Interviewer: The target is a probable nicotinate-nucleotide adenylyltransferase from Pseudomonadota: MKIGILGGTFDPPHIGHLNISLEAIKKFQLNKVIWLITKKNPLKKKNSMDDVFHRIKLCNEFVKKNKNIIKIQYTEEKTGSNFLFDNIGYIIKKSVNHNYYFIMGADSFVKFNQWKKYNEILNKLSIIVINRPEFSIKSLNSIAAKKLEKYKSLNLVSKDKQHRWYFLSTKGMNVSSSKIKKTVNAN

The starting design is a 68-residue minibinder: QTEEEIKKDGREFMEIIKEYIEEIDEDDEEDVKEFKINSIFNYAFVLAKYLIKNGQEELLKELIKMLS

Folding the sequences together gives this model.
């Protein structure tokens, strides 16, 4: 199968997460997308299974119409690591007979060079960068974009076994978990 | 959270897992079945930890039986 992995706090999940996932599914004909719950929200100092439980429950309710395609996972308890590199590695090692794609927004790609072993992630899977209107130029001129330039592809069909990164231009929604929580907290 | 809210949330999560168990099709390819089973155990692990932490022994027994 073709499997996308979208990392995030999902606290709360929002339409931006869903739109990024649906665009990646459409363009790459993904069979499944994993929403991978990552490290705790900086605004919440909870590192408990109660917090993860409620985030998974919220995500599952949010993606109810897509439940056959979008599944929620949390692997940090099993890996002992909150780094995406380690948790993506765990998912791939547990089931090696799939083609994996890491899905990320352009906003995350701007700072991708700060991630643990970012320059080694293409040894594990391809990367789908979904455009965010405010981040197109910044993401394409980022340190990661320059470092990984030789692995960039404009063609969505791979001609070899080399993992590539792809930049998808879409009409993004300017909505994030921080923006949603800021509005809720103000009320 | 009240005891009643904890039980309700636990039962709702239990129903999610039950739905994913029912999604397993014997005619699915082996890699598809493996993915579905791995997803179920990922959900079940999270629910079990929640139930243990919150003293929900009855629901935990039901979860274990459902996965047997």
């Amino acid at each position: 199968m073709k499997i996308g992995i979208l990392g995030g706090t999902f606290d709360p999940p929002h339409i931006g997460h869903l739109n990024i996932s649906l665009e990646a599914i459409k363009k790459f004909q993904l069979n499944k997308v994993i929403w991978l719950i990552t490290k705790k929200n900086p605004l919440k100092k909870k590192n408990s299974m109660d917090d993860v439980f409620h985030r998974i429950k919220l995500c599952n309710e949010f993606v109810k119409k897509n439940k056959n395609i979008i599944k929620i996972q949390y692997t940090e308890e099993k890996t002992g690591s909150n780094f995406l590199f380690d948790n993506i590695g765990y998912i791939i090692k547990k089931s090696v007979n799939h083609n994996y794609y890491f899905i990320m927004g352009a906003d995350s790609f701007v700072k991708f060079n700060q991630w643990k072993k970012y320059n080694e992630i293409l040894n594990k899977l391809s990367i789908i960068v979904i455009n965010r209107p405010e981040f197109s130029i910044k993401s394409l001129n980022s340190i990661a974009a320059k470092k990984l330039e030789k692995y960039k592809s404009l063609n969505l069909v791979s001609k070899d076994k080399q993992h590539r990164w792809y930049f998808l231009s879409t009409k993004g929604m300017n909505v994030s978990s921080s923006k949603i929580k800021k509005t809720v907290n103000a009320n | 959270q009240t005891e009643e809210e904890i039980k309700k949330d636990g039962r709702e999560f239990m129903e999610i897992i039950k739905e994913y168990i029912e999604e397993i099709d014997e005619d699915d390819e082996e890699d598809v079945k493996e993915f579905k089973i791995n997803s179920i155990f990922n959900y079940a692990f999270v629910l079990a930890k929640y139930l243990i932490k919150n003293g929900q022994e009855e629901l935990l027994k039901e979860l274990i039986k459902m996965l047997s």

Where do they meet?

Designer: Two binder helices cover a target helix bearing F53 and I56, along with neighboring strands, amid many lysines. Every structure and binding outcome here is computed, not measured.

Interviewer: The first variant changes the binder's D to P at position 9, G to A at 10 and E to K at 19. D9 pairs with target K57, G10 grazes target F53, and E19 pairs with target K67. Does this weaken the interaction?

Designer: Yes, predicted binding falls sharply, with no reliable pose. Proline may disrupt the helix, and lysine may repel target K67.

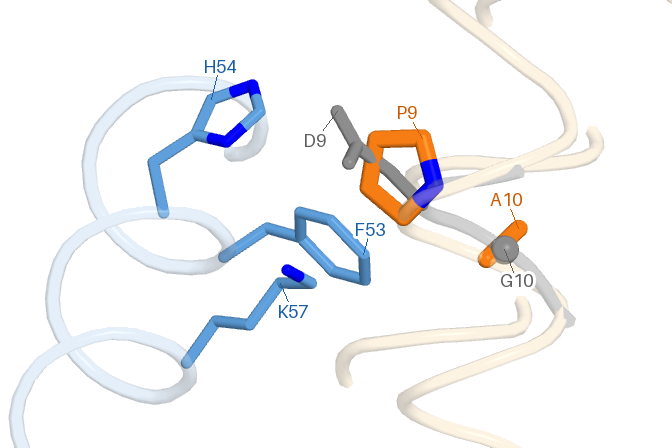
D to P at 9 and G to A at 10, overlaid on the earlier pose, with old side chains gray, new ones orange and target F53, H54 and K57 blue. Here and below, any dashes link polar atoms that lie close in one sampled model; only those that persist from model to model count as bonds in the text.

Interviewer: Binder N42 touches target Q73 and hydrogen-bonds to the target's Y74 backbone. Should we expect improvement from N to S at position 42?

Designer: No, expect a steep decline. The binder's placement becomes uncertain, so contacts cannot explain why.

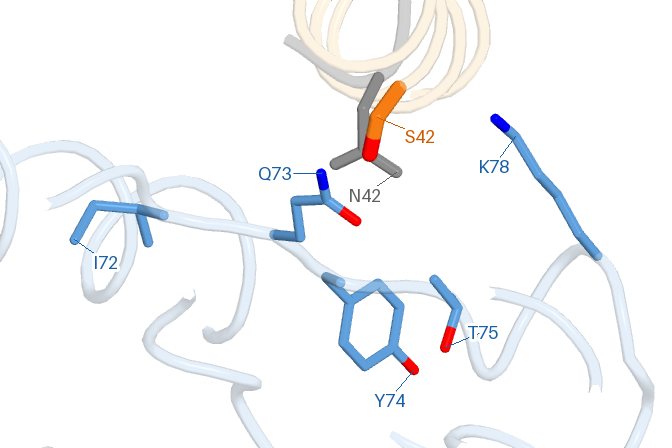
N to S at 42, beside target Q73 and Y74.

Interviewer: Take E to F at position 12, I to S at 16 and F to W at 35. The originals meet target K57, N60 and a patch around I3 and I34, respectively. Better or worse?

Designer: Neither; predicted binding looks about equal, and the incumbent stays. Binder F12 trades a salt bridge for packing against target N60 and E61, S16 loses steady contact, and W35 still covers the patch. Gains and losses may cancel.

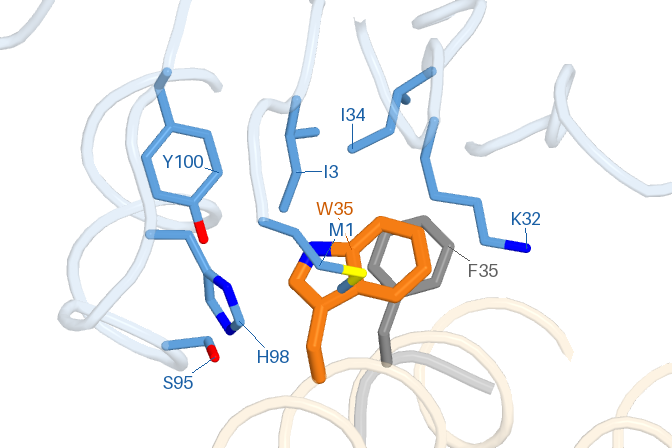
F to W at 35, among target M1, I3, K32 and I34.

Interviewer: Binder E23 and K53 form salt bridges with target K71 and D50. Do E to L at position 23 and K to Q at 53 weaken the interaction?

Designer: Yes, severely in the prediction, which yields no dependable pose. Losing either charge pair could be responsible.

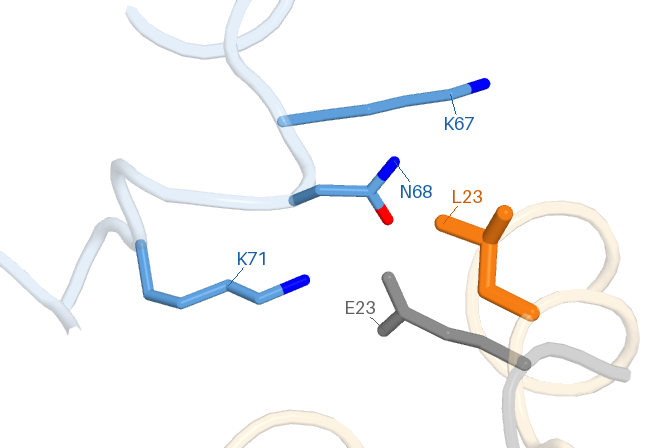
E to L at 23, near target K67, N68 and K71.

Interviewer: Binder E19 pairs with target K67. Should E to Q at position 19, alone, improve things?

Designer: No, expect a large decline, with no convincing placement. Glutamine is similar in size but neutral, suggesting that the charge matters.

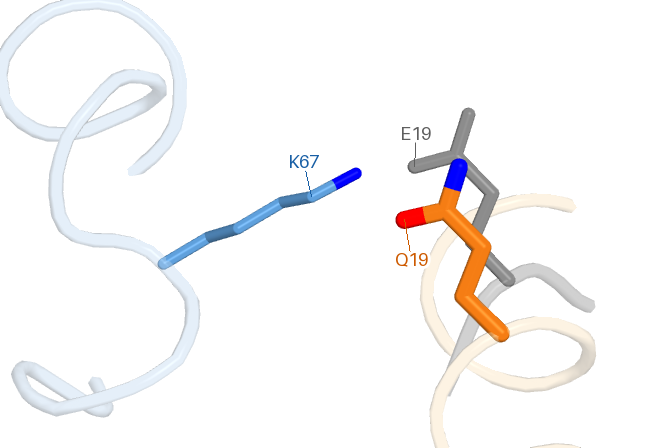
E to Q at 19, beside target K67.

Interviewer: Next come F to W at position 13, E to A at 23 and F to R at 45. On the target, the first touches F53 and I56, the second K71, the third E77 and K78. Better or worse?

Designer: Much worse, as modelled, and the pose is unresolved. Crowding at 13, a lost salt bridge or repulsion from target K78 could each contribute.

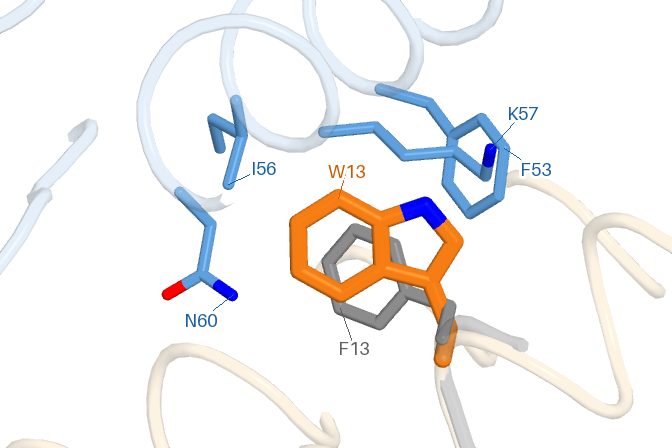
F to W at 13, overlaid on the earlier pose near target F53, I56, K57 and N60.

Interviewer: Binder Y43 rests against target I56 and I72, hydrogen-bonding to the latter's backbone. Does Y to N at position 43 weaken the interaction?

Designer: No, the predicted interaction tightens greatly, making this the incumbent. N43 keeps the backbone bond. Binder D9 gains a bond to target H54 and binder I16 reaches target K57, though binder N54 loses its bond to target D50. The smaller side chain probably lets the helices settle better.

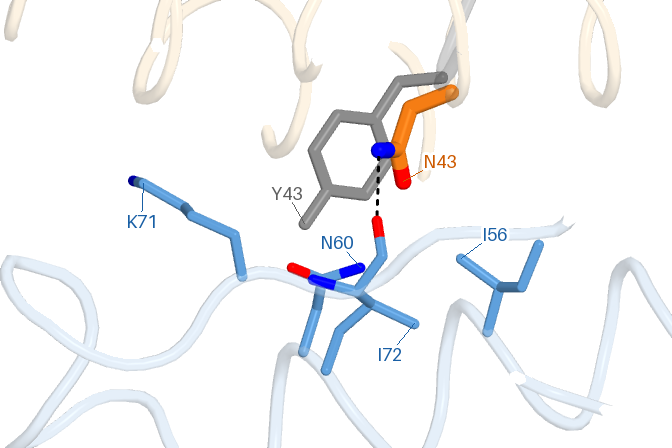
Y to N at 43, among target I56, N60, K71 and I72.

Interviewer: Consider D to F at position 9, D to N at 31 and N to D at 38. On the target, the first engages F53, H54 and K57, the second touches H98, and the third skims K94. Should we expect improvement?

Designer: No, expect a large decline. Binder F9 keeps its neighbors but loses the polar bonds, N31 adds hydrogen bonds, and D38 remains peripheral. Packing is also lost elsewhere. The missing charge at 9 is one plausible cause.

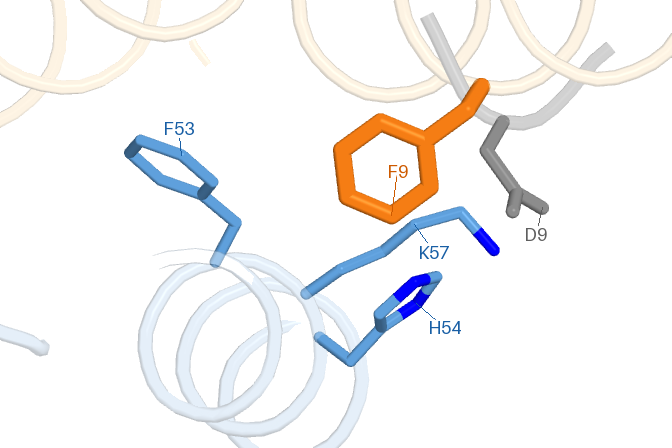
D to F at 9, facing target F53, H54 and K57.

Interviewer: Now combine that same D to F at position 9 with E to D at 19, where the incumbent only brushes target K64 and K67. Better or worse?

Designer: Far worse, by prediction. Binder F9 touches only target F53, D19 has no stable partner, and binder V46 and L47 lose packing. This again suggests aspartate suits position 9, without isolating it.

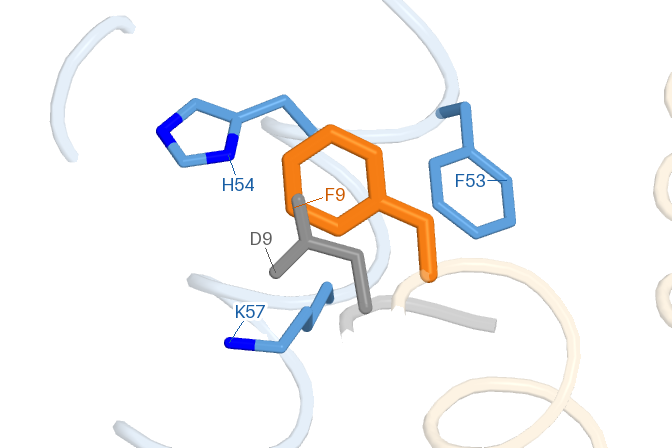
D to F at 9, with target F53, H54 and K57.

Interviewer: Binder F13 lies against target F53, I56 and K57; binder S39 touches target K71 and bonds to target Q73. Do F to M at position 13 and S to A at 39 weaken the interaction?

Designer: No, it tightens in the prediction, and both carry forward. M13 keeps the same neighbors, A39 gives up the hydrogen bond, and binder N43 gains one to target N60. Flexible methionine may fit better, or alanine may steady the helix.

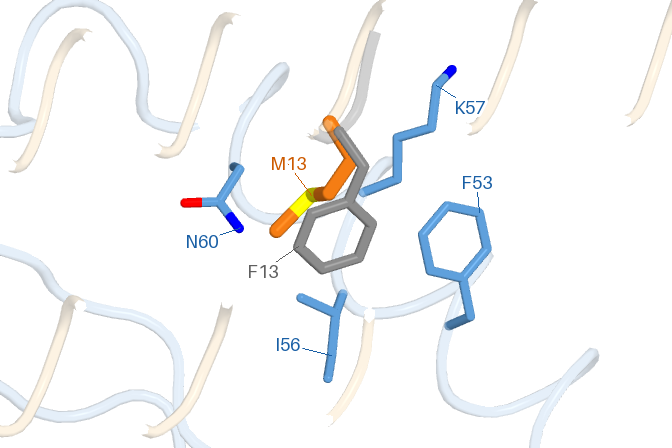
F to M at 13, against target F53, I56 and K57.

Interviewer: Binder E12 pairs with target K57 but sits near target E61, while binder E19 now pairs with target K64 and K67. Should E to L at position 12 and E to Q at 19 help?

Designer: No, expect a sharp decline. L12 lies against target K57 and E61, and Q19 hardly reaches target K67. The lost salt bridges apparently outweigh any relief from repulsion.

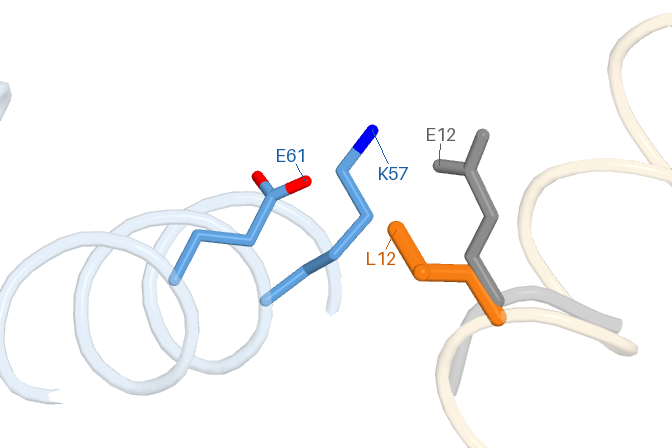
E to L at 12, near target K57 and E61.

Interviewer: Binder E23 pairs with target K71. Does E to N at position 23 leave binding better or worse?

Designer: Worse, as computed. N23 hydrogen-bonds to target N68 and K71, but neutral bonds seem a poor substitute for charge attraction here.

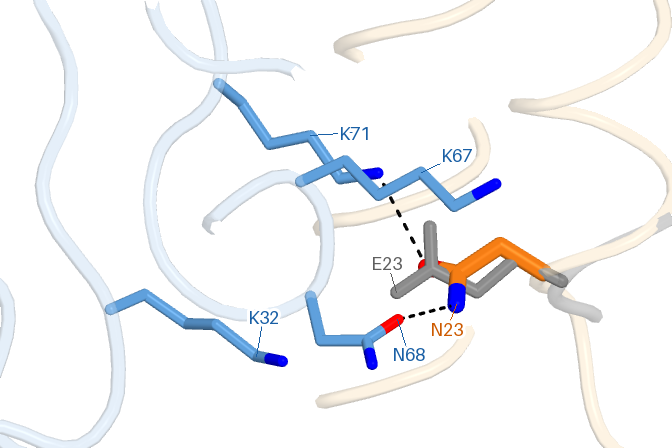
E to N at 23, near target K67, N68 and K71.

Interviewer: Take N to S at position 42, F to E at 45 and N to H at 54. On the target, the first holds Q73 and the Y74 backbone, the second touches E77, and the third bonds to D50. Does the interaction weaken?

Designer: No, it is predicted to tighten, giving a new incumbent. Binder S42 preserves its contacts, E45 forms a salt bridge with target K78, and H54 adds packing against target D50. The bridge may help, though it isn't isolated. Serine at 42 fares badly in the starting design, so its effect seems to depend on context.

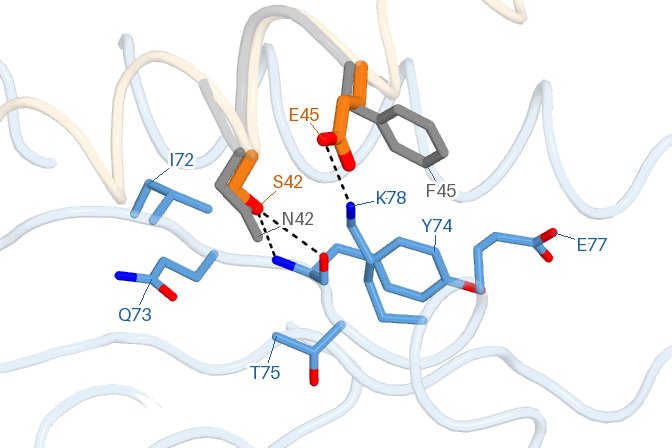
N to S at 42 and F to E at 45, near target Q73, Y74, E77 and K78.

Interviewer: Try G to W at position 10, S to R at 42 and Y to W at 50. On the target, the first grazes F53, the second holds Q73 and Y74, and the third covers D50, F53 and H54. Should we expect improvement?

Designer: No, expect a large decline. Both tryptophans bond to target D50, and R42 reaches target I91 but drops the backbone bond. Binder D9 and M13 lose packing, so added bulk may displace the first helix.

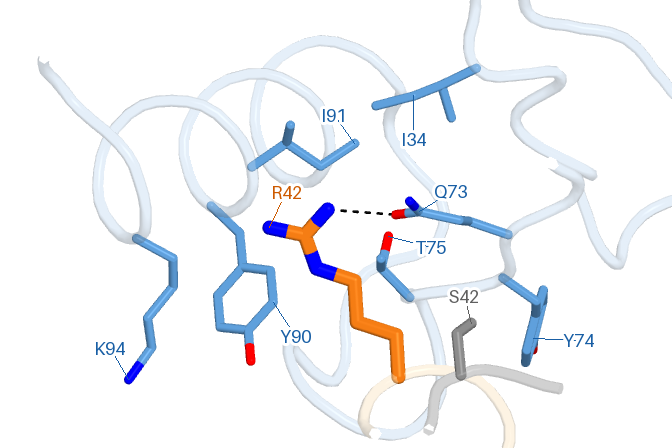
S to R at 42, among target Q73, Y74 and I91.

Interviewer: Binder E23 now pairs with target K67 and K71, and binder E45 with target K78. With E to L at position 23 and E to D at 45, is binding better or worse?

Designer: Worse, in the prediction. L23 merely rests against target K67, and the shorter D45 scarcely reaches target K78. The lost salt bridges are the likely cost.

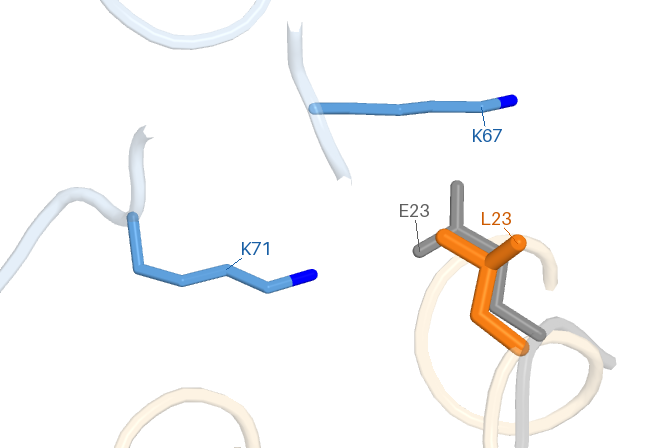
E to L at 23, beside target K67 and K71.

Interviewer: Binder H54 both lies against and hydrogen-bonds to target D50. Does reverting H to N at position 54 weaken the interaction?

Designer: No, predicted binding is essentially unaffected, and the incumbent keeps histidine. Asparagine retains the hydrogen bond, so the earlier gain probably comes from position 42, 45 or both.

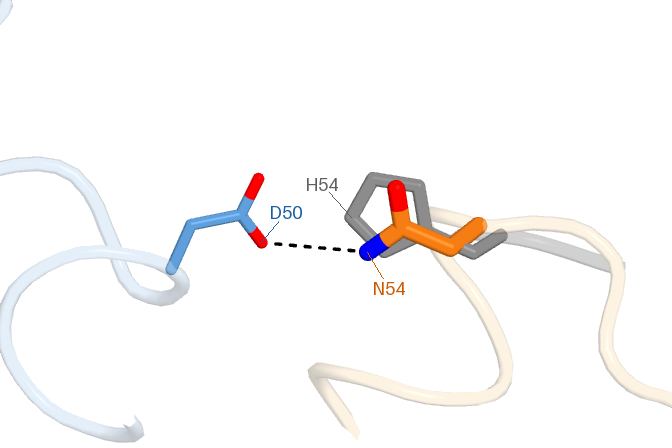
H to N at 54, beside target D50.

Interviewer: Consider E to F at position 23, E to Q at 34 and E to D at 45. Binder E23 and E45 hold those same lysines, and E34 bonds to target S95. Should we expect improvement?

Designer: No, expect a decline. F23 touches target K67 and N68 without salt bridges, Q34 loses its bond, and D45 keeps the bridge to target K78. Lost charge at 23 fits the earlier variants, though the other replacements may contribute.

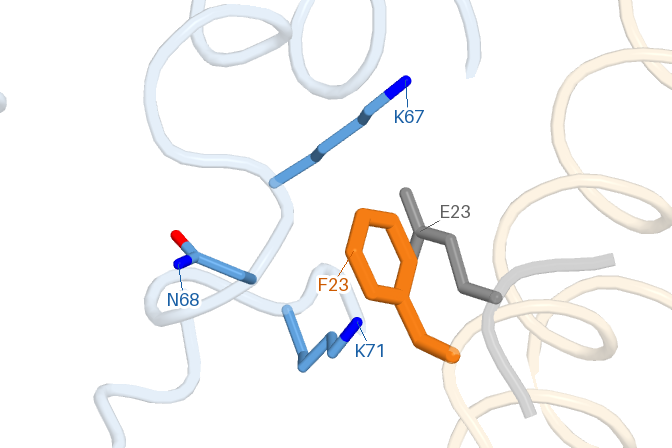
E to F at 23, near target K67, N68 and K71.

Interviewer: Which design is best overall?

Designer: The incumbent, predicted to bind far better than the start: QTEEEIKKDGREMMEIIKEYIEEIDEDDEEDVKEFKINAIFSNAEVLAKYLIKHGQEELLKELIKMLS

It carries F to M at position 13, S to A at 39, N to S at 42, Y to N at 43, F to E at 45 and N to H at 54.

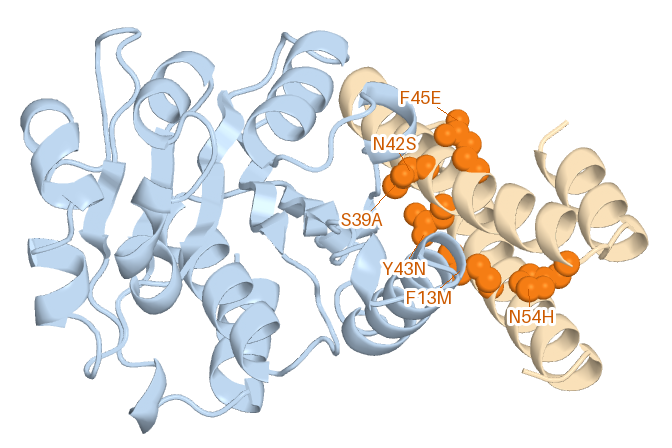
The final complex, with the target pale blue, the binder pale orange and side chains that differ from the start as orange spheres.

Interviewer: What does this target want from a binder?

Designer: The predictions favor acidic side chains facing its lysines: binder D9 and E12 at target K57, E19 and E23 around target K67 and K71, and E45 at target K78. Binder K49 and K53 complement target E77 and D50.

They also favor hydrophobic cover around target F53 and I56 from binder M13, V46, L47 and Y50, plus an aromatic at 35 against target I3 and I34. Compact polar residues at 42 and 43 bond to the target backbone, with asparagine at 43 the clearest single gain. Position 54 accepts histidine or asparagine.

Avoid neutralizing positions 19 and 23, where even single replacements lower predicted binding. Removing the acid at 9 or adding bulk around 10, 13, 42 and 50 also looks unfavorable, though that evidence comes only from combined replacements.